Nanobody design against a RelE/ParE family toxin

The target is a bacterial toxin of the RelE/ParE family, part of a type II toxin-antitoxin system.

Target sequence: MTPRYRVEFTRSARKEFERLPAKFRSKVIEALTLLSVNPYSELLQIKKLRGEEHLFRVRLRDHRVVYEIRDKTLVVTVIKIGHRREVYRR

The starting binder was a 122-residue nanobody: DVQLVESGGGSVQAGGSLRLSCAASGRTFSLKAMAWFRQAPGKEREFVVAILGKYVLLSYADSVKGRFTISVDNAKDTVYLQMNSLKPEDTAVYYCAASSDYYFNDDQMDYWGLGTQVTVSS

In silico complex, binder last:
């Protein structure tokens, strides 16, 4: 259970994370812990975003987390956290 | 209860380095977040860096990214801030803070150290 990747937030994703209910923040941290070990983990509902080589999303109940994987530097950058019914910014 | 004690502050010339330490004691098993904040004279306290879940999630202020690195020694319940390529603008009192929940906002931290002075001269 040793992390291989650093997980970082963009400024906007940090703000989105801070607005989440406390219970859901815990779920997000659990998912990010798994991504830090293996950002391609089949234990999570991961989908690669079409047209973007390094962008992925994971679905967590009513929310999704969009992240970028940089395998050369072993960094996962969380870009967006939002409700799955939102189109872009909703 | 949790007590936080910072150390490692001091004076250095621009371009130099310092390493700050924050030793946590007491009921440290309940901590889910630790962070560094800083306050320059006449300015509001600002976020520097946080680590959530000890190893998992890092967030740096843009002004220090690439120059500052947070690390943790879990055996000692101690968090370190390595500050490289220091600038006069980094002059401030640096505060260690901690929370029993996954937060890194100033007004949501449960515990605060007394701070350690960092002075960077040109």
């Amino acid at each position: 259970m040793t992390p291989r990747y650093r997980v970082e937030f963009t400024r906007s994703a940090r703000k989105e994370f801070e607005r989440l209910p406390a219970k859901f923040r815990s779920k997000v941290i659990e998912a990010l812990t798994l991504l830090s070990v293996n950002p391609y983990s089949e234990l999570l509902q991961i989908k690669k975003l079409r047209g973007e080589e390094h962008l992925f999303r994971v679905r967590l109940r009513d929310h999704r987390v969009v992240y970028e994987i940089r395998d050369k530097t072993l960094v996962v950058t969380v870009i967006k956290i939002g409700h799955r019914r939102e189109v872009y910014r909703r | 209860d949790v007590q936080l004690v910072e150390s490692g502050g001091g004076s250095v010339q621009a371009g130099g380095s310092l390493r700050l330490s924050c030793a946590a004691s007491g009921r440290t098993f309940s901590l889910k977040a630790m962070a560094w904040f800083r306050q320059a004279p006449g300015k509001e306290r600002e976020f520097v860096v946080a680590i959530l879940g000890k190893y998992v999630l890092l967030s740096y202020a843009d002004s220090v990214k690439g120059r500052f690195t947070i690390s943790v020694d879990n055996a000692k319940d101690t968090v370190y801030l390595q500050m490289n390529s220091l600038k006069p603008e980094d002059t401030a009192v640096y505060y260690c803070a901690a929370s029993s929940d996954y937060y890194f906002n100033d007004d949501q931290m449960d515990y605060w150290g007394l701070g350690t002075q960092v002075t960077v001269s040109s």

The site spanned a target strand (R6 to F9), nearby loop residues and a helical surface including R14, F17, E18, R25, S26, I29 and L32. Numbering runs sequentially along each chain, not by an antibody scheme. All structures and outcomes here were computed, and none was measured in an experiment.

At the start, the binder's CDR2 lay against the strand and target F17, I29 and L32, while CDR3 reached from target R14 to I29. Each mutant was made from, and compared with, the baseline, meaning the best design so far. Swaps always refer to binder residues.

Y102I replaced a CDR3 tyrosine that rested on target S26 and I29 and hydrogen-bonded to R25 through its backbone. Predicted affinity was lower. The mutant could not be placed reliably on the target, so its contacts were unknown, though a short, branched side chain may have been a poor substitute for the ring.

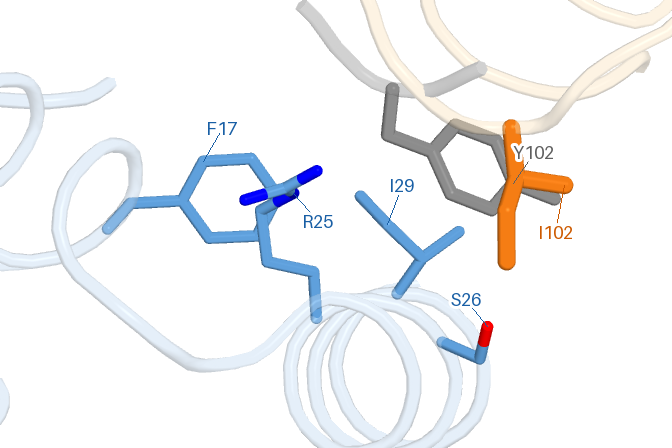
Y102I near target F17, R25, S26 and I29, with the old side chain gray, the new one orange and target residues blue. In every panel, a dashed line is a polar contact in that particular model; some don't hold up in repeat predictions, and the text doesn't count them.

L58Y+Y102F paired a swap at the same tyrosine with one in CDR2, where L58 only grazed target R6 to F9. Predicted affinity was about the same, and neither swap was kept. Y58 reached target F9, R14, F17 and E18, hydrogen-bonding to E18, and F102 lay against R25, S26 and I29. Binder S59 gained packing with target R14 while F47 and F104 lost it, so gains and losses may have cancelled.

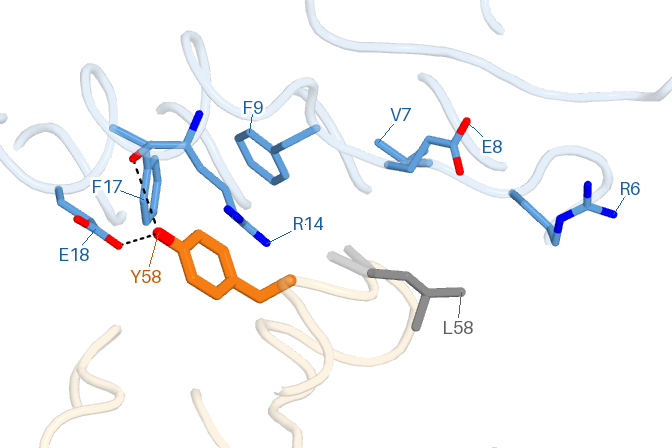
L58Y with target R6 to F9, R14, F17 and E18.

Y103R changed a CDR3 tyrosine that leaned on target R25 and hydrogen-bonded to it. The mutant had higher predicted affinity and became the baseline. R103 sat close to the like charge of R25, which is normally unfavorable, and binder Y55 picked up a contact with target T33. These contacts did not readily explain the gain.

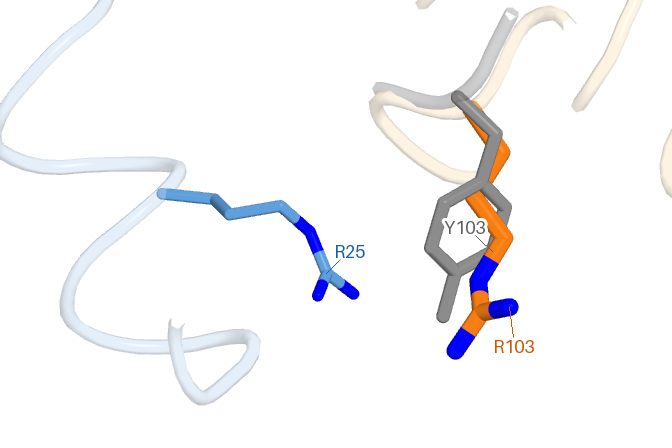
Y103R beside target R25.

L52H altered the CDR2 leucine nestled against target F17 and I29. Predicted affinity came out lower, and no dependable binding geometry emerged. A polar ring was probably ill suited to this hydrophobic patch.

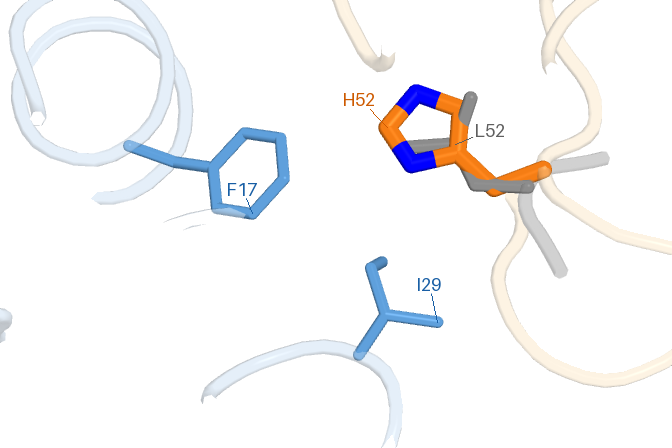
L52H with target F17 and I29.

F104I exchanged the CDR3 ring that lay across target R14, F17 and E18. Predicted affinity was essentially unchanged, and the baseline stood. I104 only brushed R14 and E18, which suggested that the ring's packing was not essential in this design.

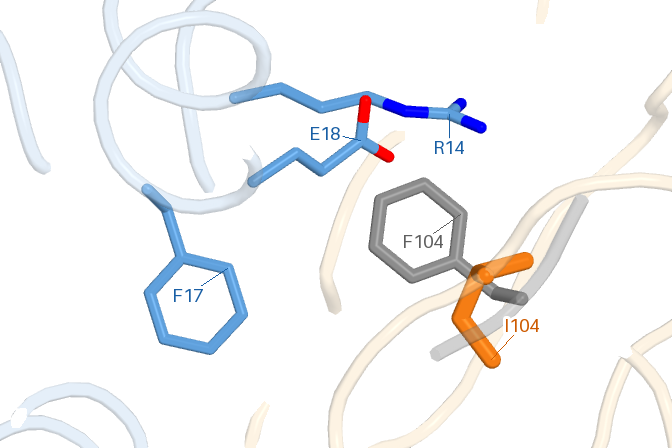
F104I with target R14, F17 and E18.

In L57I+D101Q, the outgoing CDR2 leucine touched target R6 and shared a backbone hydrogen bond with V7, and the CDR3 aspartate formed a salt bridge with R25. Predicted affinity was higher, and both swaps were carried forward. I57 settled against target V7, while Q101 found no consistent partner. Isoleucine favors extended backbone and may have suited a position beside the target strand, but neither swap was tested alone.

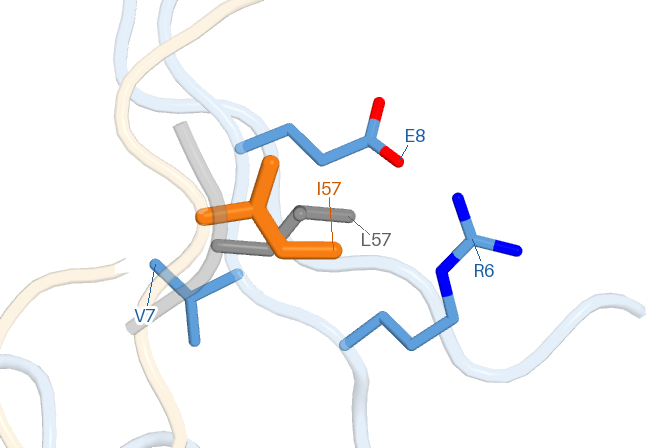
L57I with target R6, V7 and E8.

L52F+F104K changed both the leucine on target F17 and I29 and the phenylalanine on R14, F17 and E18. The result was a much lower predicted affinity, with no trustworthy placement of the binder. A bulkier residue at 52 or a positive charge near target R14 could have been responsible, and the pair did not separate these possibilities.

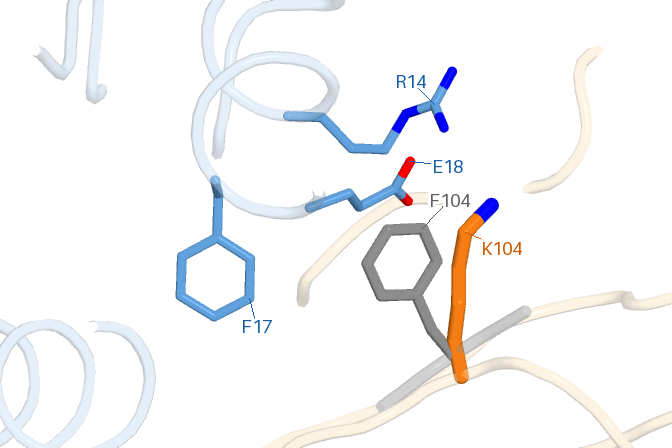
F104K with target R14, F17 and E18.

R103K kept the positive charge of the arginine that sat near target R25. Predicted affinity was lower. K103 hardly reached R25, although binder V56 and I57 gained contacts with target F9 and R6, respectively. Charge alone seemed insufficient here, and arginine's flat, hydrogen-bonding guanidinium group may have mattered.

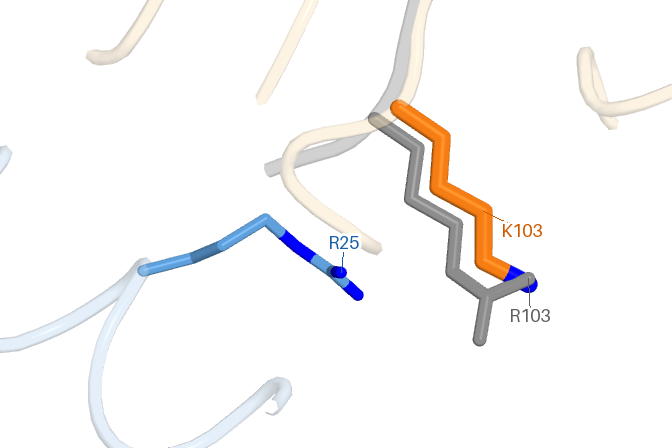
R103K beside target R25.

Y102F, now on its own, removed the hydroxyl from the tyrosine that contacted target R25, S26 and I29. With higher predicted affinity, this mutant took over as the baseline. F102 kept the backbone bond to R25 and the packing with S26 and I29, and added target F17, while binder L58 gained a contact with R6. The less polar ring probably fitted the F17 and I29 patch better. The earlier pairing with L58Y, on a different baseline, had not revealed this benefit.

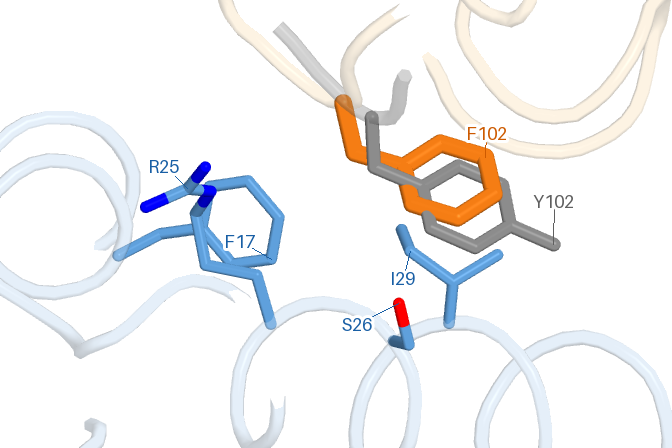
Y102F with target F17, R25, S26 and I29.

F102L put an aliphatic side chain in place of the ring touching target F17, S26 and I29. Predicted affinity was lower than the baseline's. L102 held on to S26, I29 and the backbone bond to R25 but lost F17. Taken with Y102I, this suggested that the position needed the size or shape of an aromatic ring, and that being hydrophobic was not enough.

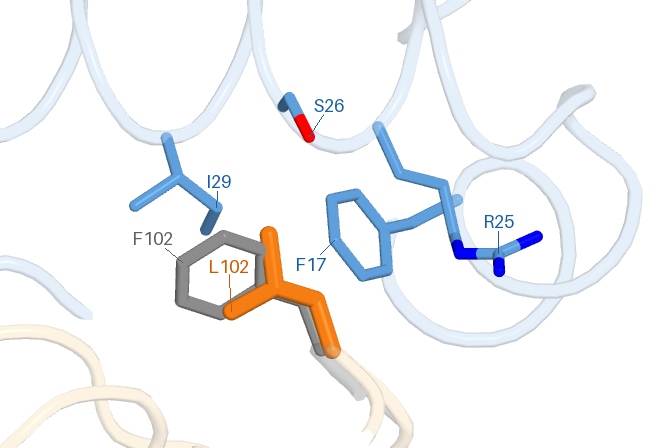
F102L with target F17, R25, S26 and I29.

L58R changed a leucine that by then rested on target R6 and E8 and made backbone hydrogen bonds with V7 and F9. Predicted affinity was higher, so R58 joined the baseline. It preserved the backbone pairing and the R6 contact. Binder S59 gained packing with target F9, and N105 lost a hydrogen bond to E18. No salt bridge to target E8 appeared, and the contacts left the cause of the improvement unclear.

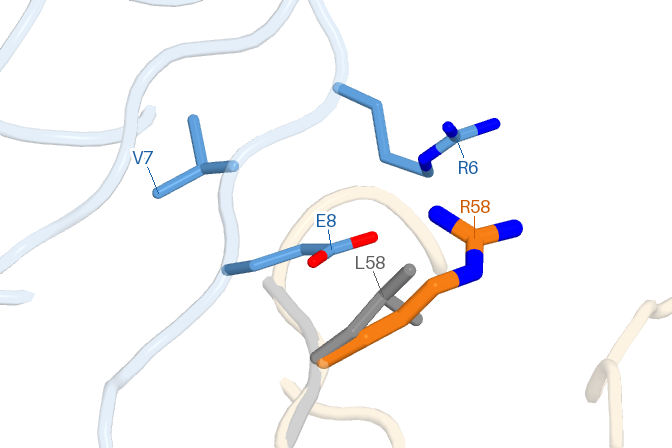
L58R with target R6, V7 and E8.

L52Y+G53W enlarged neighboring CDR2 residues, the leucine against target F17 and I29 and a glycine that skimmed I29. Predicted affinity was far lower. Y52 kept I29 but lost F17, and W53 made no lasting contact. Despite gains at binder Y55 and N105, the hydrogen bonds from S59 to the target F9 backbone and from the F102 backbone to R25 disappeared. So did a salt bridge that R103 made with target E18 in the baseline. The added bulk probably disturbed the seating of both loops.

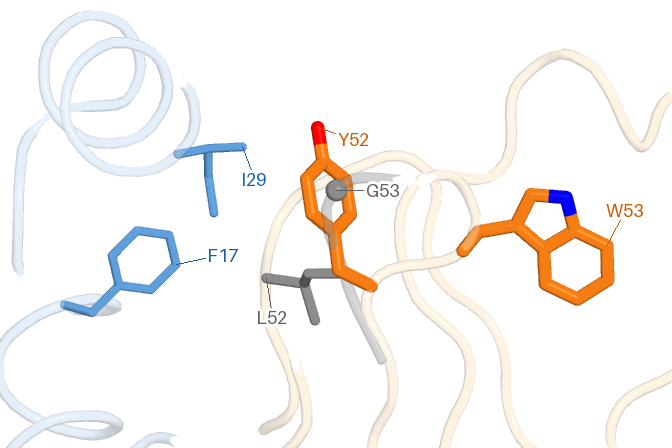
L52Y+G53W with target F17 and I29.

F104N substituted a small amide for a ring that now covered target F9, R14, F17 and E18, with a backbone bond to E18. This gave much lower predicted affinity. N104 and its neighbor N105 hydrogen-bonded to target R14 and E18, but position 104 no longer touched F9 or F17. Binder S59 lost its bonds to target F9 and R14, and V56 lost P3. The new polar contacts apparently did not make up for what was given up.

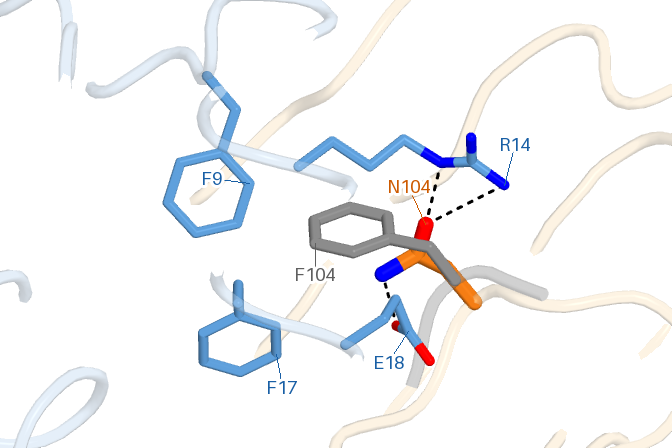
F104N with target F9, R14, F17 and E18.

F104T tried a small, branched alcohol in place of the same ring on target F9, R14, F17 and E18. Predicted affinity stayed roughly level, and the baseline kept F104. T104 hydrogen-bonded to R14 and E18, and binder Y60 gained a contact with target E8. Threonine also gave up F9, F17 and the S59 bonds, so those losses alone could not explain the asparagine result. The branched shape it shares with isoleucine may have helped.

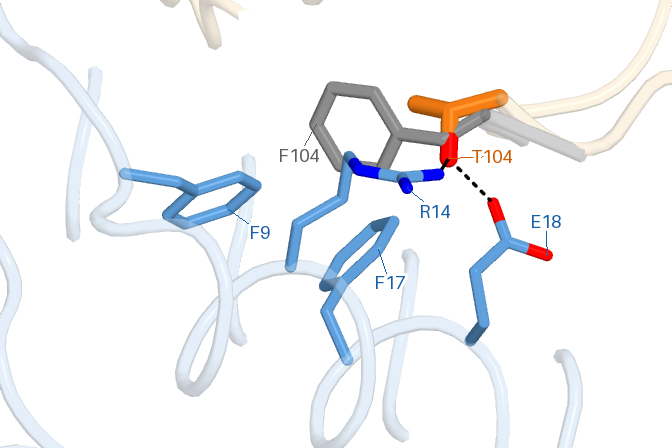
F104T with target F9, R14, F17 and E18.

L52Y+F104T combined that threonine with a swap of the leucine on target F17 and I29. For this pair, predicted affinity was lower. Y52 touched target F9, F17 and I29, and both new residues hydrogen-bonded to R14 and E18, but binder R103 lost its salt bridge with E18. Since F104T alone had been neutral, the tyrosine was the likelier cause, despite its extra contacts.

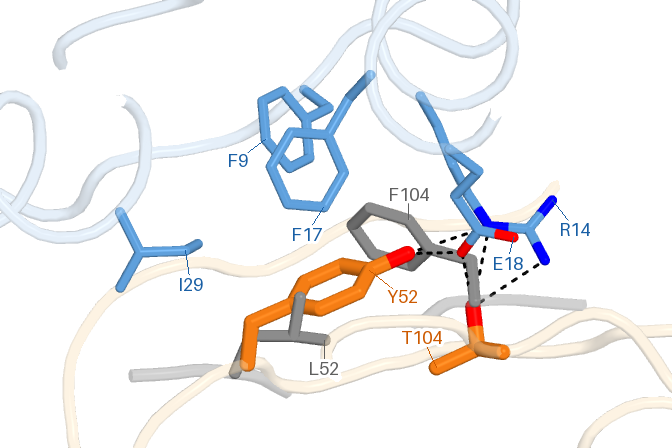
L52Y+F104T with target F9, R14, F17, E18 and I29.

L52Y+D106E again replaced the leucine on target F17 and I29, and lengthened a CDR3 aspartate that had no regular contact with the target. The mutant had lower predicted affinity. E106 stayed unengaged, while Y52 left I29 for target F9, R14 and F17 and hydrogen-bonded to E18. Some contacts formed elsewhere, but binder V56, S59 and D62 lost their links to target P3, R14 and R11, respectively. The larger ring at 52 had probably shifted the interface.

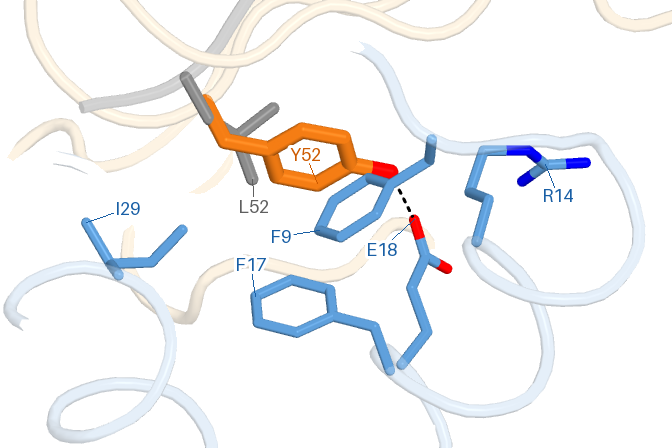
L52Y with target F9, R14, F17, E18 and I29.

The best design overall was L57I+L58R+D101Q+Y102F+Y103R. Its predicted affinity was far higher than the starting nanobody's, and its interface was modelled with confidence.

Final sequence: DVQLVESGGGSVQAGGSLRLSCAASGRTFSLKAMAWFRQAPGKEREFVVAILGKYVIRSYADSVKGRFTISVDNAKDTVYLQMNSLKPEDTAVYYCAASSQFRFNDDQMDYWGLGTQVTVSS

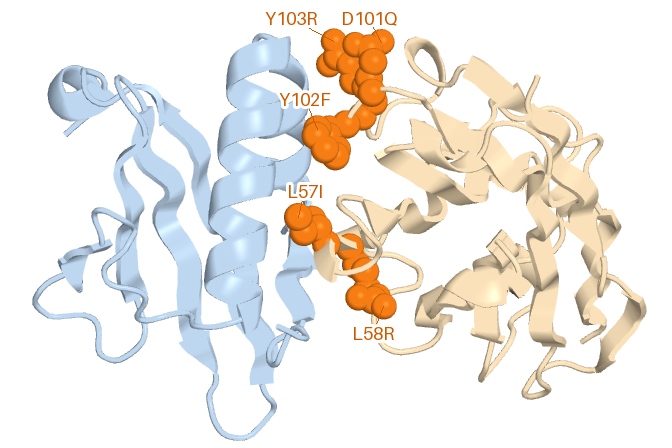
The final complex, with the target pale blue, the binder pale orange and side chains that differ from the start as orange spheres.

The predictions favored a binder that paired with the target strand and covered the hydrophobic patch beside it. In the final design, binder V56 and R58 made backbone-to-backbone bonds with target V7, R58 and S59 bonded to the F9 backbone, and I57 lay against V7, F9, I29 and L32. Arginine was preferred to leucine at 58. Over target F17 and I29, the favored residues were leucine at 52 and phenylalanine at 102.

Around the charged edge, arginine at binder 103 was favored over tyrosine or lysine, and in the final design it formed a salt bridge with target E18 despite lying near R25. Binder Q101 ended up hydrogen-bonded to R25, while framework F47 and D62 engaged target R14 and R11. Position 104 accepted phenylalanine, isoleucine or threonine on the baselines where they were tried.

The predictions argued against aliphatic residues at 102, asparagine at 104 and rings at 52, where every mutant that replaced the leucine fared worse, though most carried a second swap. Extra hydrogen bonds to target R14 and E18 were not in themselves enough to raise predicted affinity.